# Side-chain replacements in a nanobody against a Bacteroidota DUF2147 protein

A lysine projects from one strand of the target, a DUF2147 domain-containing protein from Bacteroidota, offering both a hydrocarbon stem to lean on and a positive tip to pair with. Nearby lie nonpolar strand residues and several polar loops. All structures and outcomes described here came from computation, not from experiment.

Target sequence: MRLLSILILSLTCLLKPAYGPDTDTPANRICGKWESSEKNLVVEVYPYKNTFRAKMIRFTGGVSKAQPMESITDKKNPDPALRNRKVLGMDVVENLVYNPKSDSWENGRIYEIQSGKTWSAAAYLENENTLKVKGYWKVKLLGKTMTFHRL

Starting nanobody (VHH): QVQLVESGGGLVQTGGSLRLSCAASGRTSSLDAYGWFRQAPGKEREFVSSIYVSDGNTFYANSVKGRFTISRDNAKNTVYLQMNSLKAEDTAVYYCAAANFFVFDPEDPDSYNYWGQGTQVTVSS

Computed backbone of the complex, before any changes:
């Protein structure tokens, strides 16, 4: 009886309801916690409607004894109303849309905290544990590619 | 916390060479990019050169291409600017900059959040 109950729970977790907002299993491979190769930040990629977002869950930028991670704010944001929001838990990538033809996440926006500027973003999986995220201003060829590793 | 200390500035004649160094200390393992900027008297700070830590890609202002070379010693957390064929218009205070969030515009000073105090370079005829 307990073994059957565990199996039923596992099966229902694997079989998401068809009416769910994000039922595309290939697209969901981007989800999870990802650490940059430089180990200077960790983001969590999560579904949001029919897109994907990434939020800051750990970072070293600006952190000191006088400025703990939890106290760091988005002080360069172009909107003065947002300048007191905490960087911890803040979305830094938004609107990534999965494209099954290219097996990539496209049309996103990535936020540069130091400058308050936003760039175009695209991402792809090099393998199941390596995520490449590219920030760019016109064409992808002229952008910066960041490498993340799945935690 | 990251601290940057520039060195190697000085007086040099036109056509001469100088090598600037920028020693980074503190939490340097999280740095994404280094940049060199300069400011001449009465002028705004301008981009000179930059380098990404992860892939070593380099960028140069048009005014210094072919004359200046940026390089990095990964083991020493030190960035260099080799300045050759110096001209009077290269006279400025040279600043080292660094960033520990990802940098998308390596030529924009707003992308950098750590700055050195600067080292004077004077090119005389």
């Amino acid at each position: 009886m307990r073994l059957l109950s565990i199996l039923i729970l596992s099966l229902t977790c694997l079989l998401k309801p068809a009416y769910g907002p994000d039922t595309d299993t290939p697209a969901n491979r981007i989800c999870g916690k990802w650490e940059s190769s430089e180990k200077n930040l960790v983001v969590e990629v999560y579904p949001y409607k029919n897109t994907f977002r990434a939020k800051m869950i750990r970072f070293t930028g600006g952190v000191s004894k006088a400025q703990p991670m939890e106290s760091i704010t988005d002080k360069k944001n172009p909107d003065p109303a947002l300048r007191n929001r905490k960087v911890l838990g803040m979305d830094v990538v938004e609107n990534l849309v999965y494209n099954p033809k290219s097996d990539s996440w496209e049309n996103g926006r990535i936020y540069e905290i130091q400058s308050g500027k936003t760039w175009s973003a695209a991402a792809y999986l090099e393998n199941e544990n390596t995520l490449k995220v590219k920030g760019y201003w016109k064409v992808k060829l002229l952008g910066k590619t960041m490498t993340f590793h799945r935690l | 916390q990251v601290q940057l200390v520039e060195s190697g500035g000085g007086l040099v004649q036109t056509g001469g060479s100088l090598r600037l160094s920028c020693a980074a200390s503190g939490r340097t393992s999280s740095l994404d990019a280094y940049g060199w900027f300069r400011q001449a008297p009465g002028k705004e700070r301008e981009f000179v050169s930059s380098i990404y830590v992860s892939d070593g890609n380099t960028f140069y202002a048009n005014s210094v291409k072919g004359r200046f070379t940026i390089s990095r010693d990964n083991a020493k957390n030190t960035v260099y600017l080799q300045m050759n064929s110096l001209k009077a218009e290269d006279t400025a205070v040279y600043y080292c900059a660094a960033a520990n969030f990802f940098v998308f515009d390596p030529e924009d000073p707003d992308s950098y959040n750590y700055w050195g105090q600067g080292t004077q370079v004077t090119v005389s005829s």

Residues are numbered sequentially along each chain, not by an antibody scheme. In the starting model, the binder's CDR3 laid Phe101, Phe102 and Phe104 against the target, while CDR1 and CDR2 both reached the lysine, Lys144. Each trial modified the running best, initially this starting design, and was compared with it.

## Trial 1: F102L+V103D

In CDR3, Phe102 rested on the target's Leu41 and Met146, while Val103 only grazed Glu112, Gln114 and Lys144. Changing them to leucine and aspartate was computed to be strongly unfavorable, and no reliable binding pose emerged. Either the lost ring or the new charge near the target's Glu112 could have been responsible.

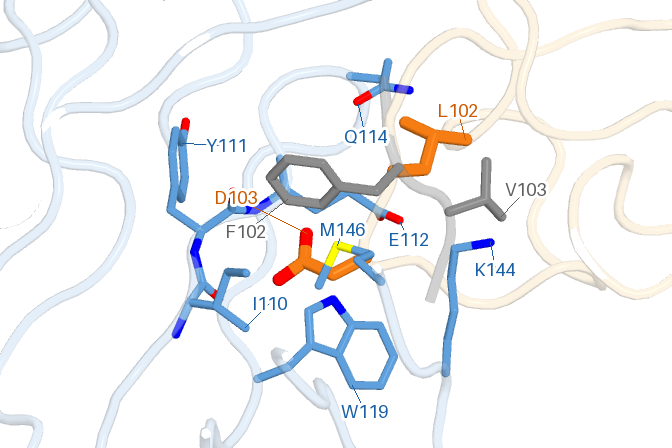
F102L+V103D overlaid on the earlier pose near target Glu112, Lys144 and Met146, with old side chains gray, new ones orange and target residues blue. These views use one predicted model apiece and draw its polar contacts as dashes; the discussion ignores those that don't recur across predictions.

## Trial 2: F102L+F104D

The same leucine was paired with an aspartate replacing the binder's Phe104. That ring nestled among the target's Ile110, Glu112, Trp119, Gly135, Lys144 and Met146, with a backbone hydrogen bond to Glu112. The variant underperformed badly in silico and could not be placed with confidence. Burying a carboxylate in a largely nonpolar hollow is usually costly, though Leu102 may have contributed.

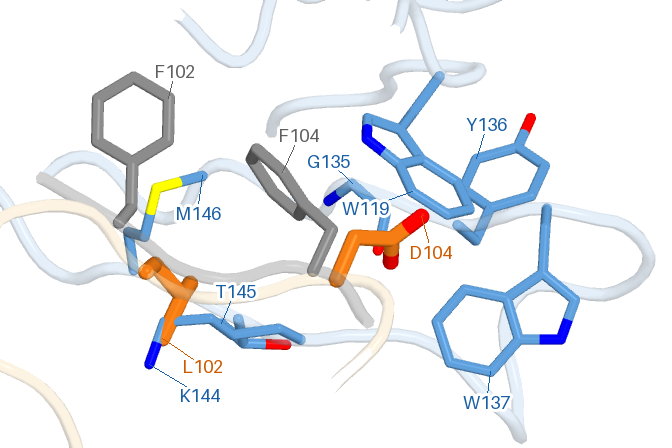
F102L+F104D overlaid on the earlier pose near target Trp119, Gly135 and Met146.

## Trial 3: S54R+D105L

Ser54 in CDR2, which brushed the target's Glu38 and Lys144, became arginine. Asp105 in CDR3, which lay against the target's Trp119, became leucine. The result was a poorer predicted binder with an uncertain pose. Arginine near glutamate and leucine near tryptophan look reasonable on paper, and the contacts did not explain the decline.

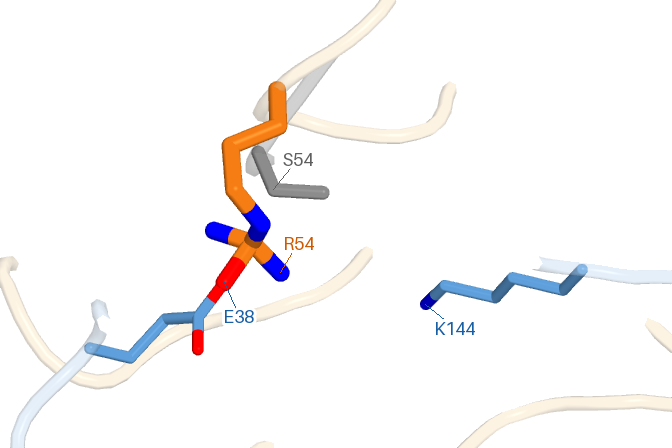
S54R beside target Glu38 and Lys144.

## Trial 4: F102D

Here the binder's Phe102, with its contacts to target Leu41 and Met146, was the only residue changed. Aspartate was far inferior by the score and left no dependable pose. This isolated position 102, suggesting that a short, charged group could not stand in for a ring on these greasy side chains.

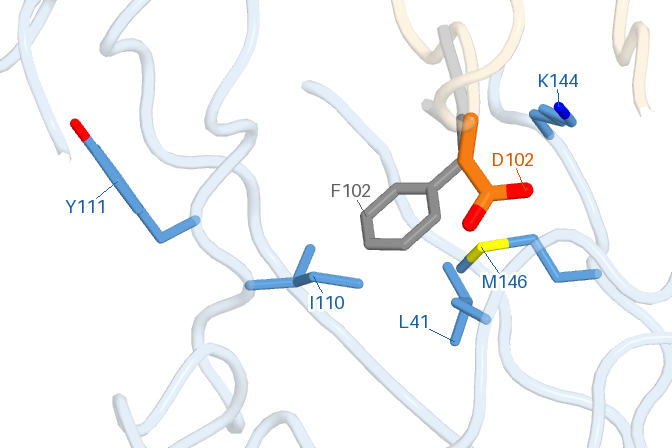
F102D near target Leu41, Ile110 and Met146.

## Trial 5: D32P+N100S

Asp32 in CDR1 formed a salt bridge with the target's Lys144 but also sat near the like-charged Glu38. Asn100 in CDR3 touched the target's Gly61 and made a backbone hydrogen bond to Asn40. With proline and serine in their places, the variant outperformed the start by a wide margin in silico and became the running best.

Pro32 lay against the target's Glu38 and Asn40, and Ser100 made backbone hydrogen bonds to both Asn40 and Gln114. The salt bridge disappeared, as did the backbone bond from binder Ser30 to Asn40. Relief of charge repulsion and a stiffer CDR1 may have outweighed those losses, but neither replacement could be credited alone.

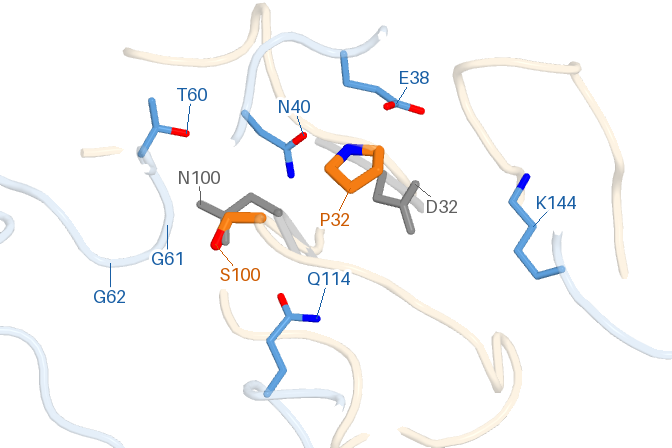
D32P+N100S among target Glu38, Asn40, Gly61 and Gln114.

## Trial 6: F101N+N113R

Two CDR3 positions changed, to asparagine and arginine respectively. Phe101 now covered the target's Met56, Phe59, Gly61, Ile113 and Gln114, with a backbone hydrogen bond to Gln114, which the binder's Asn113 only skimmed. The pair gave a much poorer predicted binder without a credible pose. Losing the ring's broad packing seemed the likelier cause, although the arginine was not tested separately.

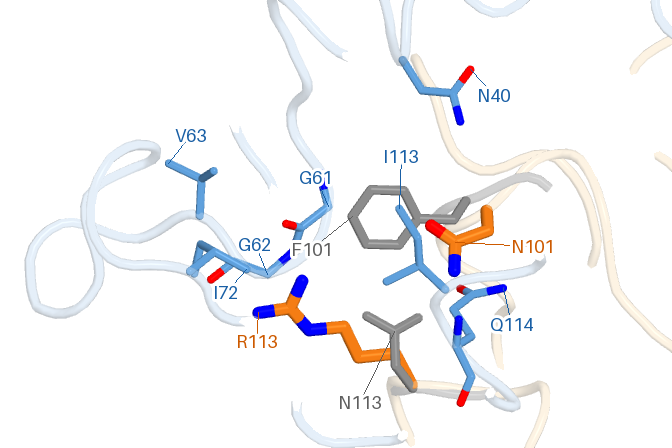
F101N+N113R overlaid on the earlier pose near target Gly61, Ile113 and Gln114.

## Trial 7: S100A

The binder's Ser100, whose backbone bonded to target Asn40 and Gln114, was stripped of its hydroxyl. Alanine was computed to be unfavorable. It kept the Asn40 bond and touched Gly61, but the Gln114 bond was absent. Alanine has the same backbone atoms, so the hydroxyl may have acted indirectly by shaping the loop.

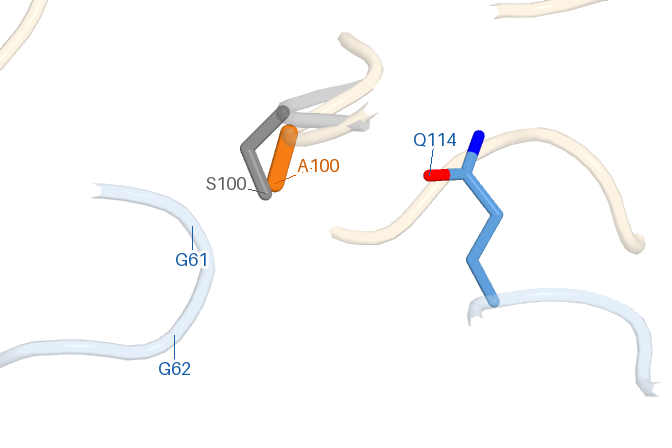
S100A beside target Gly61, Gly62 and Gln114.

## Trial 8: P32N+F101L

Asparagine replaced the binder's Pro32, which leaned on target Glu38 and Asn40, and leucine replaced Phe101 on the patch around target Phe59 and Ile113. This combination was far inferior by the score, and its placement was unreliable. A looser CDR1, a smaller nonpolar side chain in CDR3, or both might account for that.

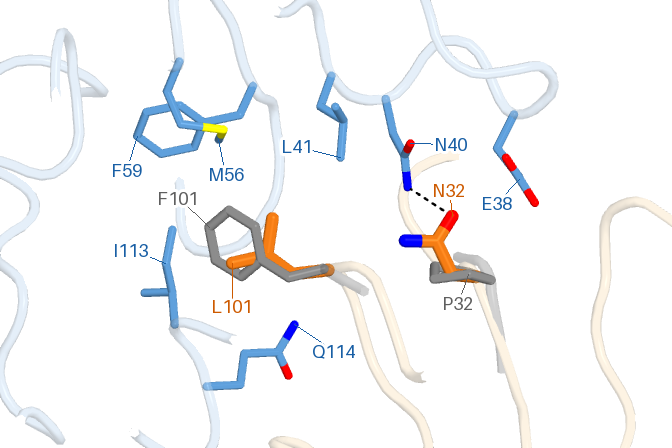
P32N+F101L near target Glu38, Asn40, Phe59 and Ile113.

## Trial 9: Y52D+S111A

Tyr52 in CDR2 lay along the target's Lys144, and Ser111 in CDR3 made a backbone hydrogen bond to Gln114. Aspartate and alanine at these positions underperformed in silico. Ala111 preserved the backbone bond. Asp52 still touched Lys144 and added a salt bridge, but it came close to the target's Glu38. That repulsion, or the missing ring, may have cost more than the ion pair returned.

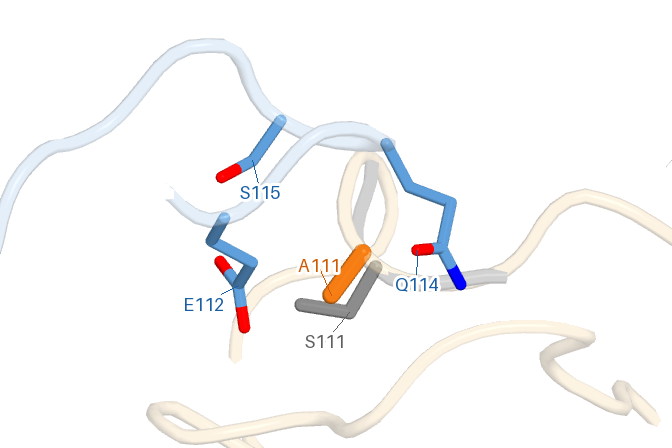
S111A beside target Glu112, Gln114 and Ser115.

## Trial 10: Y52Q

The binder's Tyr52, resting on target Lys144, was next exchanged for neutral glutamine alone. This yielded a poorer predicted binder, in which Gln52 hardly reached the lysine. With no added charge to blame, the result suggested that the flat ring itself supplied useful packing against the lysine's stem.

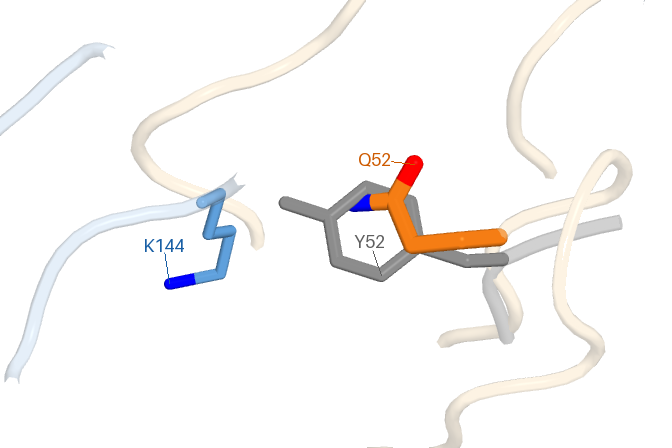
Y52Q beside target Lys144.

## Trial 11: Y52E+D110L

Glutamate took the place of binder Tyr52 on Lys144, while leucine replaced Asp110, a CDR3 residue touching the target's Ser115. The pair was computed to be highly unfavorable, with no trustworthy pose. This fitted a preference for the ring at position 52, though setting leucine beside a polar loop could have added to the penalty.

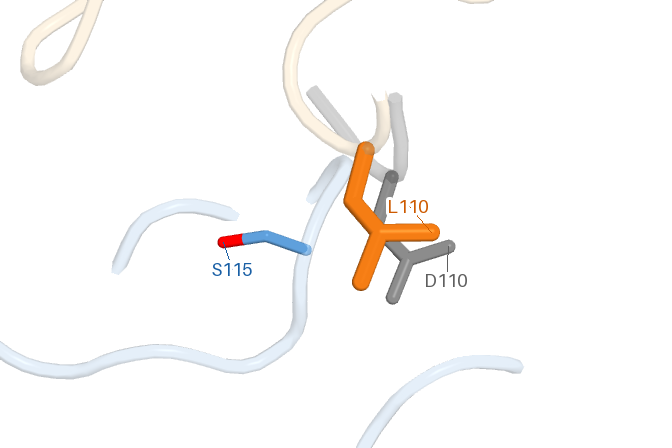
D110L beside target Ser115.

## Trial 12: S100N+F101L

The binder's Ser100, bonded through its backbone to target Asn40 and Gln114, reverted to asparagine, and Phe101 on the neighboring nonpolar patch became leucine. The variant fell far behind the running best in silico.

Asn100 retained the Asn40 bond and touched Gly61, but lacked the Gln114 bond. Leu101 held on to the target's Ile113 and Gln114 while losing Met56, Phe59 and Gly61, so it was probably too small to span the patch. A new salt bridge between binder Asp105 and target Lys117 did not make up the difference.

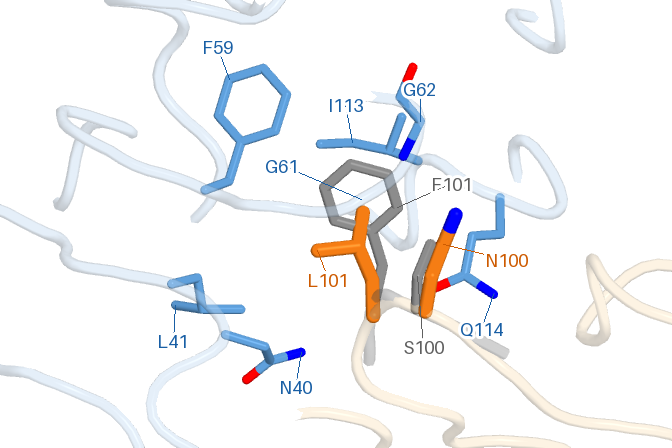
S100N+F101L among target Asn40, Phe59, Ile113 and Gln114.

## Trial 13: S54K+Y114W

The binder's Ser54, by now touching and hydrogen-bonded to target Glu38, became lysine. Tyr114 in CDR3, at the fringe of the target's Gly62, became tryptophan. The variant was about level by the score, so the running best stayed. Lys54 lay against the target's Ser37 and Glu38 without forming a salt bridge, Trp114 found no lasting contact, and Phe101 additionally reached target Leu41. The extra bulk apparently brought no net benefit.

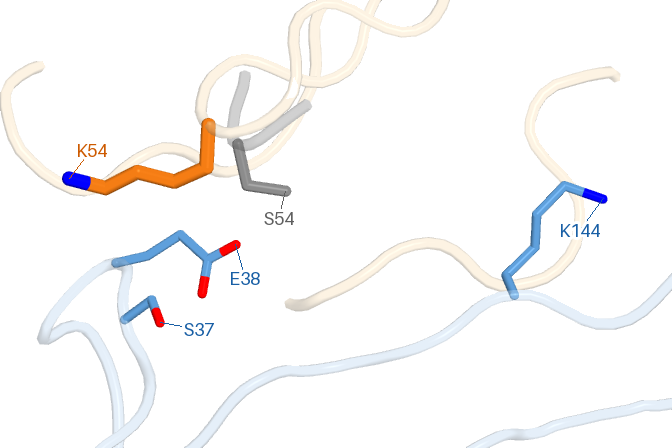
S54K near target Ser37, Glu38 and Lys144.

## Trial 14: F101K+F102N

Lysine and asparagine replaced adjacent CDR3 rings. Phe101 covered the patch around target Phe59, while Phe102 in the running best touched Leu41, Ile110, Met146 and Phe148 and made a backbone hydrogen bond to Gln114. The outcome was a far poorer predicted binder whose pose remained unresolved. Polar groups presumably could not repay the cost of displacing water on so nonpolar a surface.

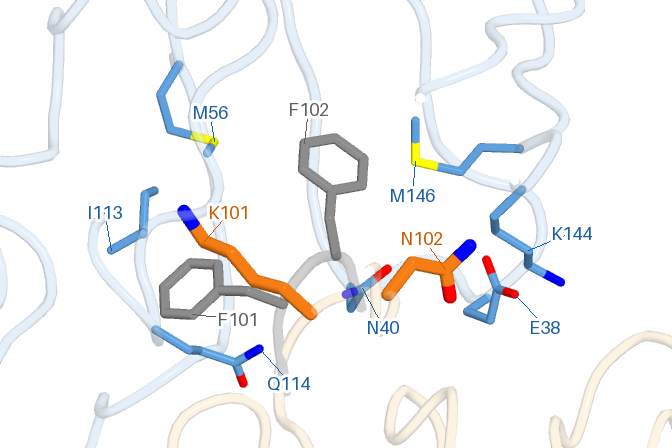
F101K+F102N overlaid on the earlier pose near target Met56, Ile113 and Met146.

## Trial 15: F101H

Histidine alone replaced the binder's Phe101, keeping an aromatic ring for the target's Met56, Phe59 and Ile113. It underperformed severely in silico and gave no convincing pose. Together with the leucine, asparagine and lysine variants, this suggested that the position needed both size and hydrophobicity, which a small polar ring could not provide.

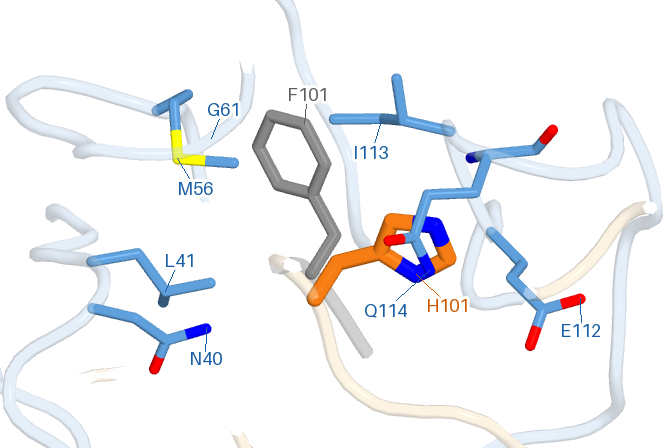
F101H overlaid on the earlier pose near target Met56, Gly61 and Ile113.

## Trial 16: F104N

The binder's Phe104, seated in the hollow lined by target Ile110, Trp119, Gly135 and Met146, became asparagine. This single replacement was far inferior by the score, and the complex could not be modelled confidently. Since neutral asparagine fared badly, as had the earlier pair containing aspartate, the hollow probably required nonpolar bulk and not merely an absence of charge.

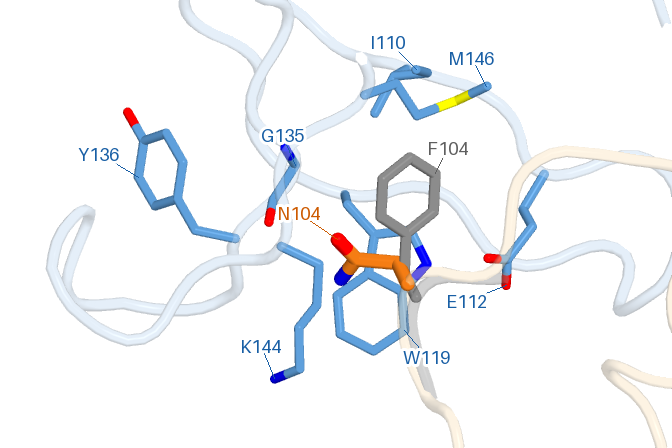
F104N among target Ile110, Trp119, Gly135 and Met146.

## Trial 17: F59D

The binder's own Phe59, in CDR2, had no persistent contact with the target. Aspartate there was computed to be favorable and was carried forward into the running best.

Asp59 formed a salt bridge with the target's Lys144, although the backbone bonds from binder Phe101 and Ser111 to Gln114 were lost. The likely advantage was an ion pair that spared Tyr52 and, unlike the aspartates at binder positions 32 and 52, showed no close approach to Glu38.

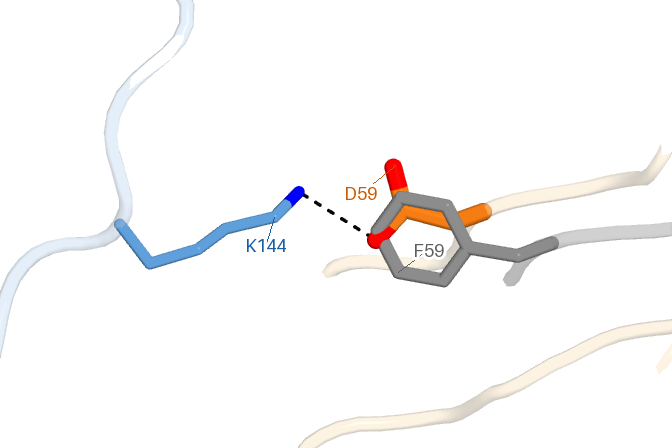
F59D beside target Lys144.

## Trial 18: S30D+S54A

Ser30 in CDR1, which touched the target's Asn40, became aspartate, and Ser54, hydrogen-bonded to Glu38, became alanine. The pair made a better predicted binder and was kept.

Asp30 lay against the target's Asn40 and Thr60 and hydrogen-bonded to Thr60. Ala54 stayed against Glu38 without the hydrogen bond, and binder Gln1 lost contact with target Ser64. A carboxylate is a good acceptor for a threonine hydroxyl, which may explain the gain, but the two replacements were not separated.

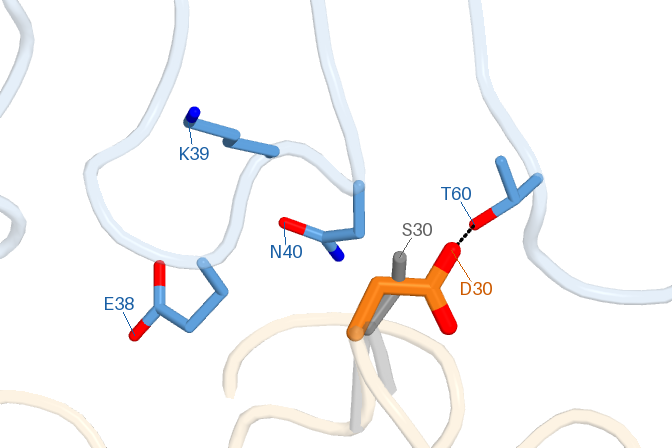
S30D near target Glu38, Lys39, Asn40 and Thr60.

## The overall best design

The design from trial 18 was the overall best, carrying S30D+D32P+S54A+F59D+N100S. It was far superior to the start by the score, and its interface was predicted with confidence.

Final nanobody: QVQLVESGGGLVQTGGSLRLSCAASGRTSDLPAYGWFRQAPGKEREFVSSIYVADGNTDYANSVKGRFTISRDNAKNTVYLQMNSLKAEDTAVYYCAAASFFVFDPEDPDSYNYWGQGTQVTVSS

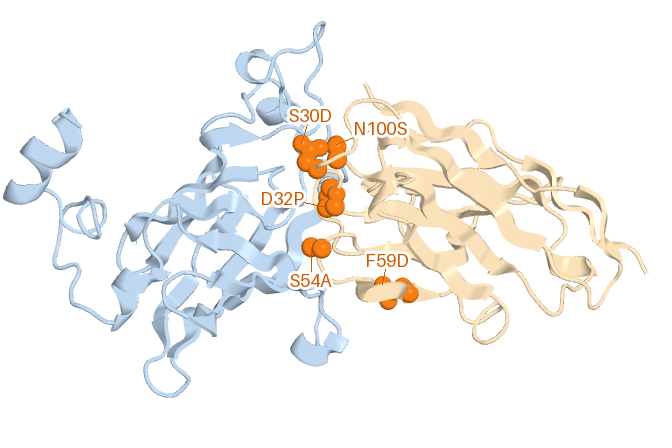
The final complex, with the target pale blue, the binder pale orange and side chains that differ from the start as orange spheres.

## What the predictions favored for this target

The predictions favored large nonpolar rings at the heart of CDR3. In the final model, binder Phe101 covered target Phe59, Gly61 and Ile113, Phe102 lay along Lys144, Thr145 and Met146, and Phe104 filled the hollow beside Trp119. Every variant that gave up any of these rings was a much poorer predicted binder.

The target's Lys144 was best served by two binder residues, Tyr52 for packing and Asp59 for charge. At binder position 100, serine was preferred to alanine, for reasons the final contacts left unclear. Pro32 and Ala54 offered compact, uncharged surfaces to target Glu38, and Asp30 supplied a hydrogen bond to Thr60, although each of these arrived as part of a pair.

The predictions argued against smaller or polar side chains at binder positions 101, 102 and 104, against giving up the ring at 52, and, more tentatively, against reaching the target's Lys144 with an acid that also crowded Glu38.